The target is a DUF370 domain-containing protein from Fusobacterium: MYLYLEDDLVIPSSQVILIIDYIHFKNPENASVFSNKEIKNLALGIERSVVVTDRKIYLTGYTTQALFRRAKEFFSIVGGI

The starting antibody Fv, with its heavy (HC) and light (LC) chains each numbered sequentially: VH: QVQLQESGPGLVKPSETLSLTCTVSGFSVKKYAWHWVRQAPGKGLEWLGVILGDGTTYYNTPFTSRLTISVDTSKNQFSLKLSSVTAADTAVYYCARNDDNGLLHWGQGTLVTVSS VL: EIVLTQSPDFQSVTPKEKVTITCRASQSVSGYLHWYQQKPDQSPKLLIKHASELDSGIPSRFSGSGSGTDFTLTINSLEAEDAATYYCQQSEDFPWTFGQGTKLEIK

Backbone model:
């Protein structure tokens, strides 16, 4: 299963540790959760979700709901054959 | 260094189309979201709509039938067209870019008067 | 769509006083609430992002608080240059919306 982000970036779901609303990323009480990881900002100003993997943090403009819907649509198309 | 500059006619006749262009320097229009906001004289700010780097648009509800926001990547510009204007569309029009969800970068604004 | 209601609409204030402006959303905007200052004949200026994060270069006398539906902008010791109209704006959902504005005058 794959997570589909901006610019046709595809992340295997097995690499994903956490998907959260961007507001929790802005909360300074959560800062230690995001330390020591490279940040790649795909949203460039309309940040809505954060995808945390072992090595990288992706900031995306898709809501958490939209990310799951996009993953399900891909799985549904492939699985329906 | 981001700079946004509105341009277009300052006077538009009723029933015609208001057309404005925002020229962007310092960043590619493909990579960000680009907004139009207006302010009638003595009134508050009114968000009109946004165009995303992939061409997706969202418009404020009252404008969905009259408003078109588009991008010209070759000129690094985005534009607004508002059809069937009335005196109620007289306002200062701002283009803006958001950063970290906030509208950080604004043009200087251009007054458009709708008058016979 | 999400309606933002500010209070008060207008306030006349003596320098060095504390000023509080509120913004109430018709439904939860989580922390996606931002504050702007606009002086006459100028473009709006972003003050605060995400309810409480001061934008770069904004004086520390400005602060913001709240989450969900109820938000507050505070100016702890008003300066003469703070005479302006203040707007809240939500980015939780499209269409993005502004509050009606709060005009501050200095006595």
């Amino acid at each position: 299963m794959y997570l589909y982000l901006e610019d046709d970036l595809v992340i295997p779901s097995s690499q994903v540790i956490l998907i959260i609303d961007y507001i929790h990323f802005k909360n300074p009480e959560n800062a230690s959760v995001f330390s020591n990881k490279e940040i790649k900002n795909l949203a460039l100003g309309i940040e809505r979700s954060v995808v945390v993997t072992d090595r990288k943090i992706y900031l995306t403009g898709y809501t958490t709901q939209a990310l799951f819907r996009r993953a399900k649509e891909f799985f549904s198309i492939v699985g329906g054959i | 260094q981001v700079q946004l500059q509105e341009s277009g006619p300052g006077l538009v006749k009723p029933s015609e189309t208001l057309s404005l262009t925002c020229t962007v320097s310092g960043f590619s229009v493909k990579k960000y979201a680009w907004h139009w906001v207006r302010q009638a004289p003595g009134k508050g700010l009114e968000w009109l709509g946004v165009i995303l780097g992939d061409g997706t648009t969202y418009y404020n509800t009252p404008f969905t039938s009259r408003l078109t926001i588009s991008v010209d990547t070759s000129k690094n510009q985005f534009s607004l067209k508002l059809s069937s204007v009335t005196a109620a569309d007289t306002a200062v029009y701002y283009c803006a870019r958001n950063d970290d969800n906030g509208l950080l970068h604004w043009g200087q604004g251009t007054l458009v008067t709708v008058s016979s | 769509e999400i309606v933002l209601t500010q209070s008060p609409d207008f306030q006349s204030v003596t320098p060095k006083e504390k000023v509080t402006i509120t913004c109430r959303a018709s439904q939860s905007v989580s922390g996606y609430l931002h504050w702007y200052q606009q002086k006459p004949d100028q473009s709006p200026k972003l003050l605060i992002k995400h309810a409480s994060e001061l934008d770069s270069g904004i004086p520390s006398r400005f602060s913001g608080s709240g989450s969900g539906t109820d938000f507050t902008l505070t100016i702890n010791s008003l300066e003469a240059e703070d005479a302006a109209t203040y707007y809240c704006q939500q980015s939780e959902d499209f269409p993005w919306t502004f509050g009606q504005g709060t005009k501050l005058e200095i006595k």

All structures and binding effects here are computational predictions, not experimental measurements.

What does LC Phe94Trp do at a CDR-L3 position that only grazes target Ile46?

Result: The variant outperforms the starting design in silico and becomes the parent sequence. Tryptophan touches Ile46 just as lightly, so the contacts do not explain the gain.

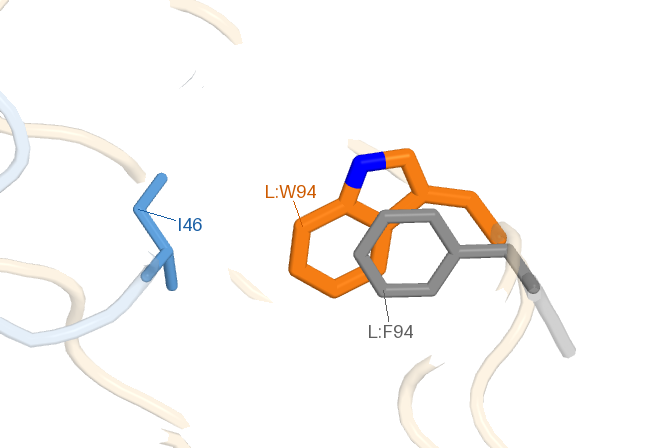
LC Phe94Trp beside target Ile46, with the old side chain gray, the new one orange and the target's residues blue. The close-ups each come from a single predicted structure, whose polar contacts are dashed; the text goes by what most predictions agree on, which may be fewer bonds.

LC Glu92 in CDR-L3 makes a salt bridge and a backbone hydrogen bond with target Arg48. What happens when Glu92Lys reverses its charge?

Result: Predicted binding is about the same, and the parent sequence keeps glutamate. Lysine puts a positive charge near Arg48 but retains the backbone bond, which suggests that the salt bridge contributes little.

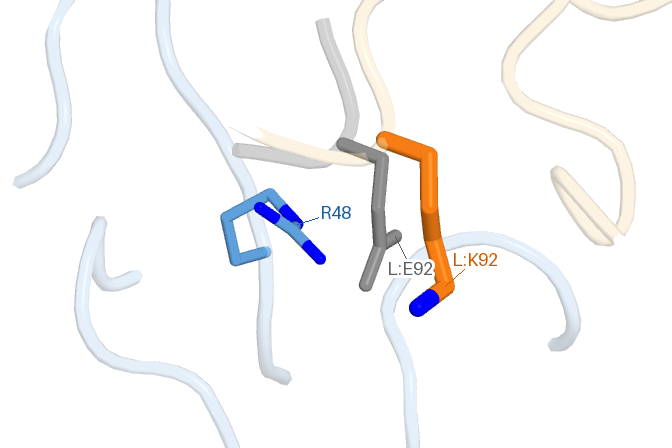
LC Glu92Lys beside target Arg48.

HC Asn98 in CDR-H3 rests against target Gly45 and hydrogen-bonds to its backbone. How does Asn98Arg fare?

Result: It underperforms in silico by a wide margin and is dropped. No reliable bound arrangement emerges, perhaps because the long, charged arginine cannot fit so close to the target's backbone.

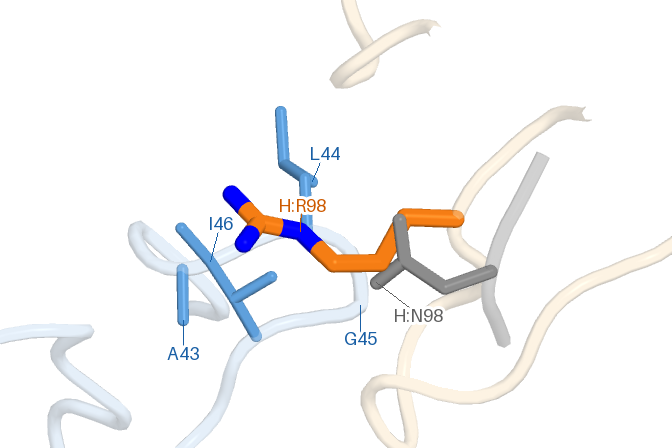
HC Asn98Arg overlaid on the parent pose, with target Ala43, Leu44, Gly45 and Ile46.

What about HC Asn98Thr, at the same contact with target Gly45?

Result: Predicted binding is stronger, and the substitution is carried forward. Threonine lies against target Gly45 and Ile46, without the hydrogen bond at this step. Its short, branched side chain may fit this loop more snugly.

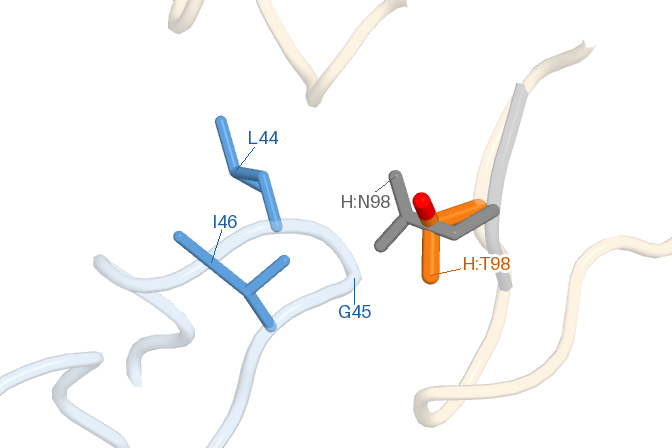
HC Asn98Thr with target Leu44, Gly45 and Ile46.

LC Tyr32 in CDR-L1 lies against target Asp21, Ile23 and Arg48, hydrogen-bonding to Asp21 and the Arg48 backbone. What follows from LC Tyr32Asn?

Result: Predicted binding is much weaker, so tyrosine stays. The variant cannot be placed on the target with confidence. Asparagine can form hydrogen bonds, but it probably lacks the reach and broad surface that let the ring span these residues.

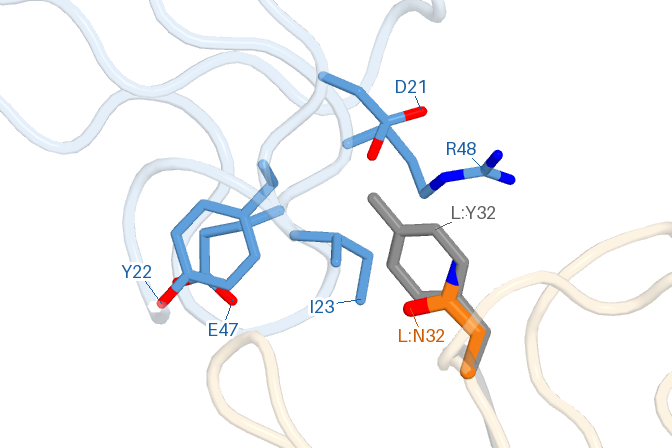
LC Tyr32Asn overlaid on the parent pose, near target Asp21, Ile23 and Arg48.

HC Asn101 in CDR-H3 forms a backbone-to-backbone hydrogen bond with target Gly45, touches Ile46 and bonds to the backbone of Glu47. What is the effect of Asn101Thr?

Result: The variant greatly underperforms the parent sequence in silico and is set aside. There is no dependable model of the complex. Threonine branches close to the main chain and lacks the amide, so it may fail to match the bonding geometry of the target loop.

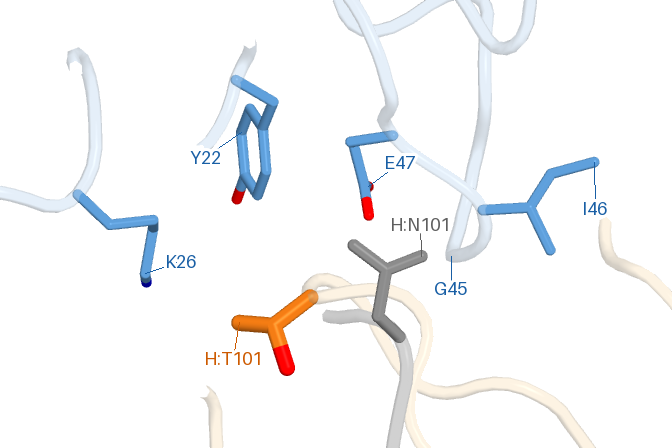
HC Asn101Thr overlaid on the parent pose, near target Gly45, Ile46 and Glu47.

LC Trp94 makes only glancing contact with target Ile46. How does Trp94Tyr compare?

Result: The two are about level in silico, and tryptophan is retained. Tyrosine also just brushes Ile46, leaving no clear structural reason for the preferences among aromatic rings here.

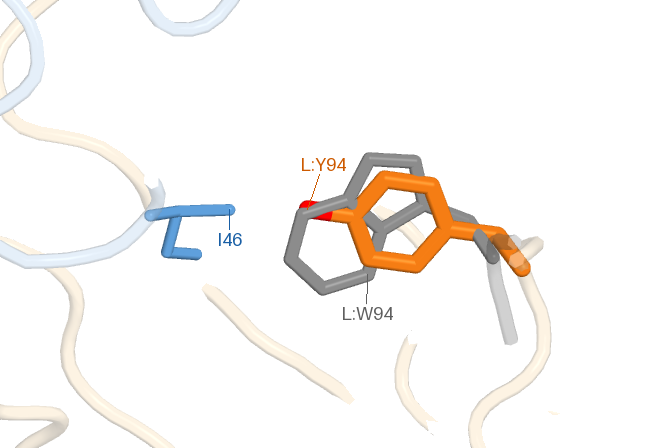
LC Trp94Tyr beside target Ile46.

HC Asp100 in CDR-H3 hydrogen-bonds to target Tyr22 and forms a salt bridge with Lys26, while sitting near the like charge of Glu47. What does Asp100His change?

Result: Predicted binding is essentially unchanged, so aspartate remains. Histidine rests against target Glu47 and hydrogen-bonds to it, while its backbone bonds to that of Gly45. Elsewhere, HC Ala33 gains contact with target Ile46, but HC Lys31, HC Leu52 and LC His50 lose contact with target Leu44, Ile46 and Lys26, respectively. The gains and losses appear to cancel.

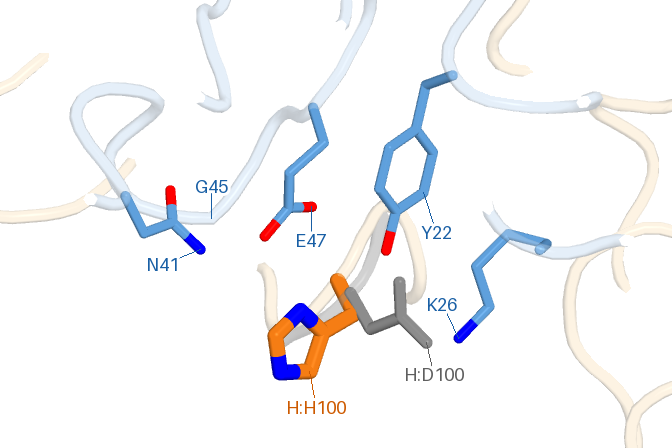
HC Asp100His with target Tyr22, Lys26, Gly45 and Glu47.

HC Gly53 in CDR-H2 has no consistent contact with the target. What comes of Gly53Lys?

Result: This step outperforms the parent sequence in silico, and lysine is carried forward. It lies along target Glu6, forms a salt bridge with Asp7 and hydrogen-bonds to the Leu42 backbone. A long, positive side chain reaching this acidic patch is the likely benefit. HC Ala33 also gains contact with target Ile46, HC Thr98 bonds to the target Gly45 backbone, and HC Asp100 settles against target Lys26, although HC Lys31 loses contact with target Leu44.

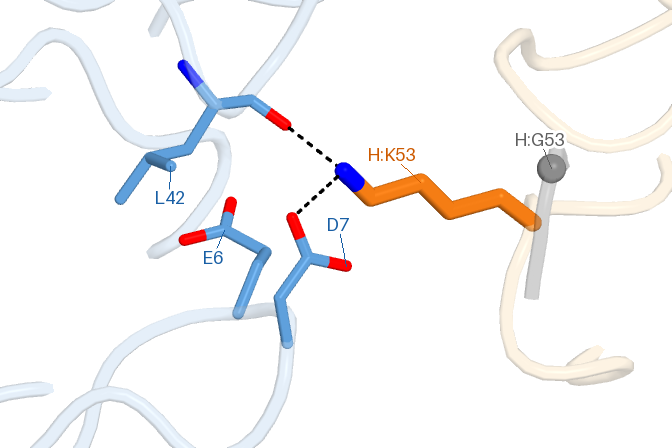
HC Gly53Lys with target Glu6, Asp7 and Leu42.

Next door, HC Asp54 scarcely reaches target Tyr62. How does the design respond to Asp54Tyr?

Result: Predicted binding is far weaker, and the substitution is discarded. With no trustworthy bound structure, the cause is uncertain. The ring may crowd the interface, or the aspartate may help shape CDR-H2.

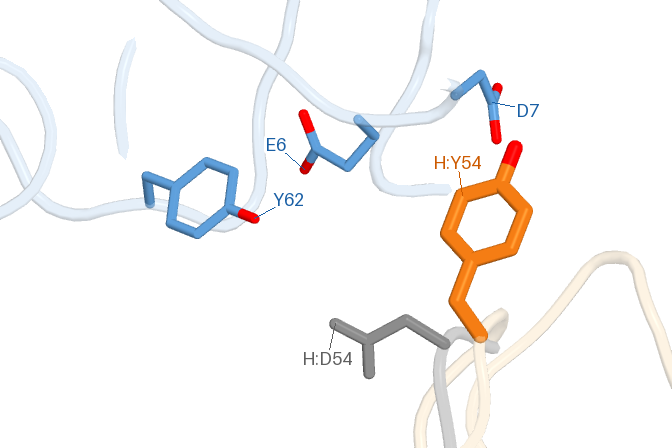
HC Asp54Tyr overlaid on the parent pose, with target Glu6, Asp7 and Tyr62.

HC Tyr32 in CDR-H1 leans on target Leu44. What happens with HC Tyr32Asn?

Result: It underperforms in silico, and the parent sequence stands. Asparagine hardly meets Leu44. HC Ala33 and HC Lys53 stop packing against target Ile46 and Glu6, respectively, and HC Thr98 loses its hydrogen bond to target Gly45. The ring probably both covers the hydrophobic leucine and steadies nearby contacts.

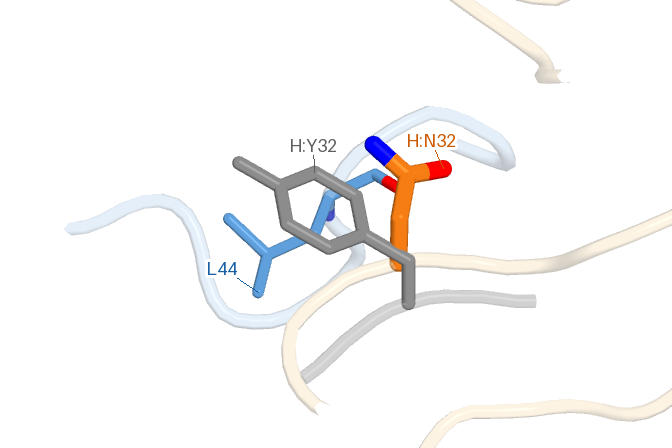
HC Tyr32Asn beside target Leu44.

What does HC Asn101Tyr do where asparagine touches target Ile46 and bonds to the backbone at Gly45 and Glu47?

Result: Predicted binding is much weaker, so asparagine is kept. The model finds no convincing placement for the variant. Since both compact threonine and bulky tyrosine do poorly, this position seems to depend on the particular shape and amide of asparagine.

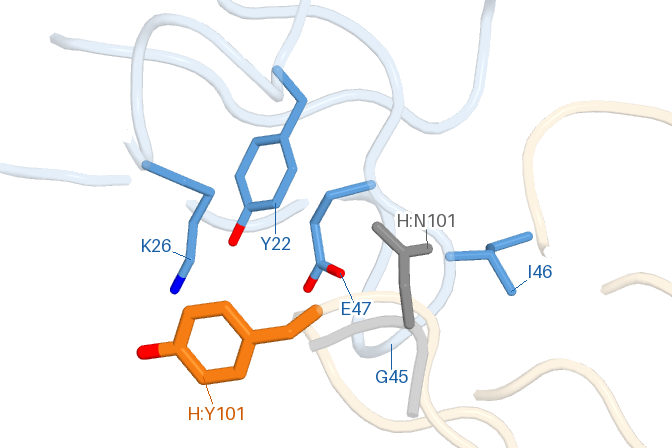
HC Asn101Tyr overlaid on the parent pose, near target Gly45, Ile46 and Glu47.

HC Thr98 now sits against target Gly45 and hydrogen-bonds to its backbone. How does Thr98Arg perform in this setting?

Result: It underperforms heavily in silico, and threonine stays. As before, arginine yields no reliable complex, consistent with a space that admits asparagine or threonine but not a long, charged side chain.

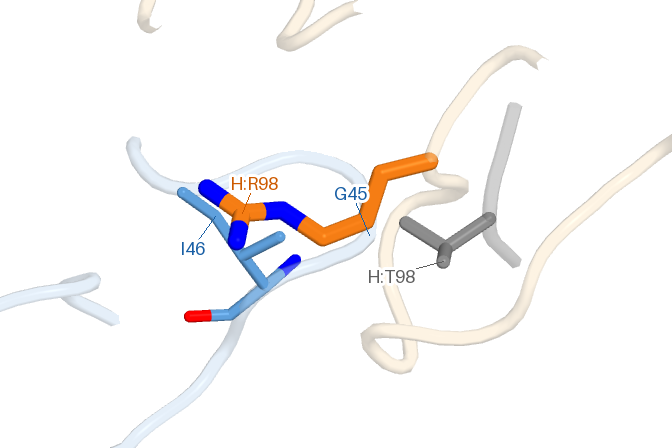
HC Thr98Arg overlaid on the parent pose, with target Gly45 and Ile46.

LC Ser91 in CDR-L3 has only marginal contact with target Arg48. What is the effect of Ser91Thr?

Result: The variant roughly matches the parent sequence in silico and is not adopted. Threonine likewise only skims Arg48, and HC Asp100 no longer packs against target Lys26. There seems to be room for the extra methyl group, but no benefit from it.

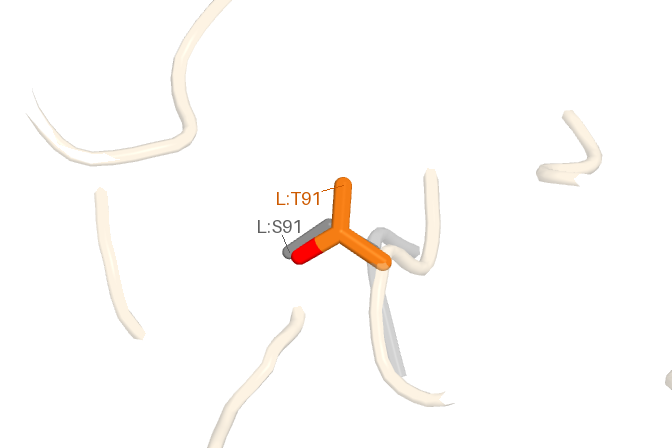
A close-up of LC Ser91Thr.

And LC Ser91Glu, which replaces the same serine at the fringe of target Arg48?

Result: Predicted binding is far weaker, leaving serine in place. Although glutamate could in principle pair with arginine, no credible bound arrangement appears. The site may hold a small hydroxyl-bearing residue yet be unable to accommodate a larger, charged one.

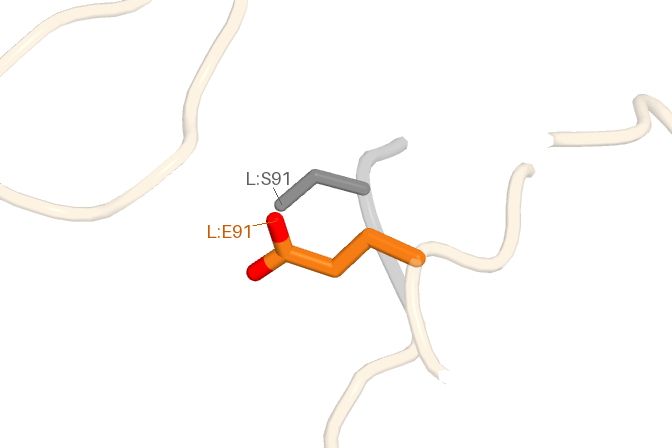
LC Ser91Glu overlaid on the parent pose.

LC Gly31 in CDR-L1 just brushes target Ile23. How does Gly31Ile fare?

Result: The substitution underperforms in silico and is not kept. Isoleucine does pack against Ile23, but LC Tyr32 loses its hydrogen bond to the target Arg48 backbone, and LC His50 loses contact with target Lys26. The added bulk may displace its neighbors, costing more than the new hydrophobic contact provides.

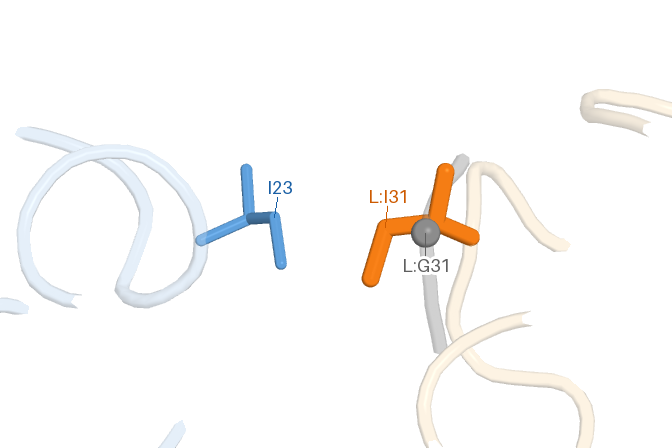
LC Gly31Ile beside target Ile23.

HC Asp100, still close to target Glu47, hydrogen-bonds to Tyr22 and meets Lys26 through both packing and a salt bridge. What follows from Asp100Val?

Result: Predicted binding is much weaker, and aspartate is retained. The complex cannot be modelled with confidence. Histidine offers alternative hydrogen bonding here, whereas valine's side chain offers none, which suggests that polarity matters more than negative charge itself.

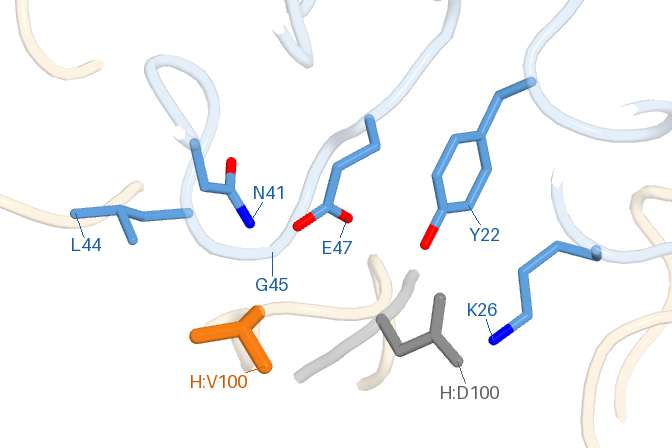
HC Asp100Val overlaid on the parent pose, near target Tyr22, Lys26 and Glu47.

The best design in the series combines LC Phe94Trp, HC Asn98Thr and HC Gly53Lys. It far outperforms the starting design in silico, and its interface is predicted with confidence.

Its sequence: VH: QVQLQESGPGLVKPSETLSLTCTVSGFSVKKYAWHWVRQAPGKGLEWLGVILKDGTTYYNTPFTSRLTISVDTSKNQFSLKLSSVTAADTAVYYCARTDDNGLLHWGQGTLVTVSS VL: EIVLTQSPDFQSVTPKEKVTITCRASQSVSGYLHWYQQKPDQSPKLLIKHASELDSGIPSRFSGSGSGTDFTLTINSLEAEDAATYYCQQSEDWPWTFGQGTKLEIK

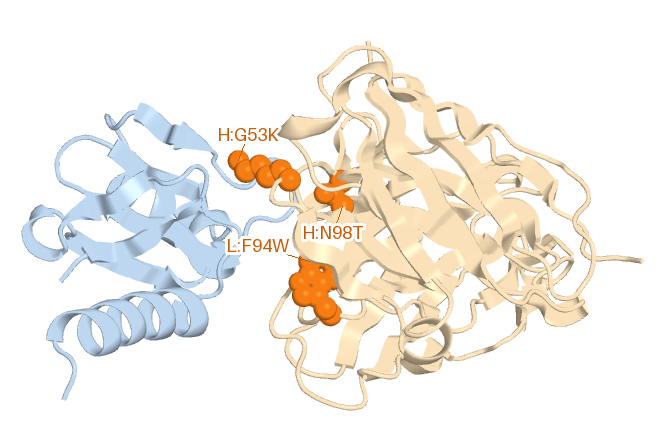
The whole final complex, with the target pale blue, the binder pale orange and the side chains that differ from the start as orange spheres.

What, then, does this target want from a binder?

The predictions favor a close fit to the target loop from Leu44 to Glu47. Threonine at HC 98 and asparagine at HC 101 hydrogen-bond to its backbone. An aromatic ring at HC 32 covers target Leu44, while HC Ala33 and LC Trp96 meet target Ile46. Nearby, lysine at HC 53 suits the acidic target residues Glu6 and Asp7, and HC 100 is best kept polar, as aspartate or histidine.

On the light chain, the predictions favor tyrosine at LC 32, spanning target Asp21, Ile23 and Arg48. LC His50 and LC Glu53 engage target Lys26, though neither is varied here. Tryptophan or tyrosine serves at LC 94, and the charge at LC 92 seems to matter little.

The predictions disfavor larger side chains such as arginine at HC 98, tyrosine at HC 54, glutamate at LC 91 and isoleucine at LC 31. They also argue against valine at HC 100, replacing HC Asn101, or shrinking Tyr32 to asparagine in either chain.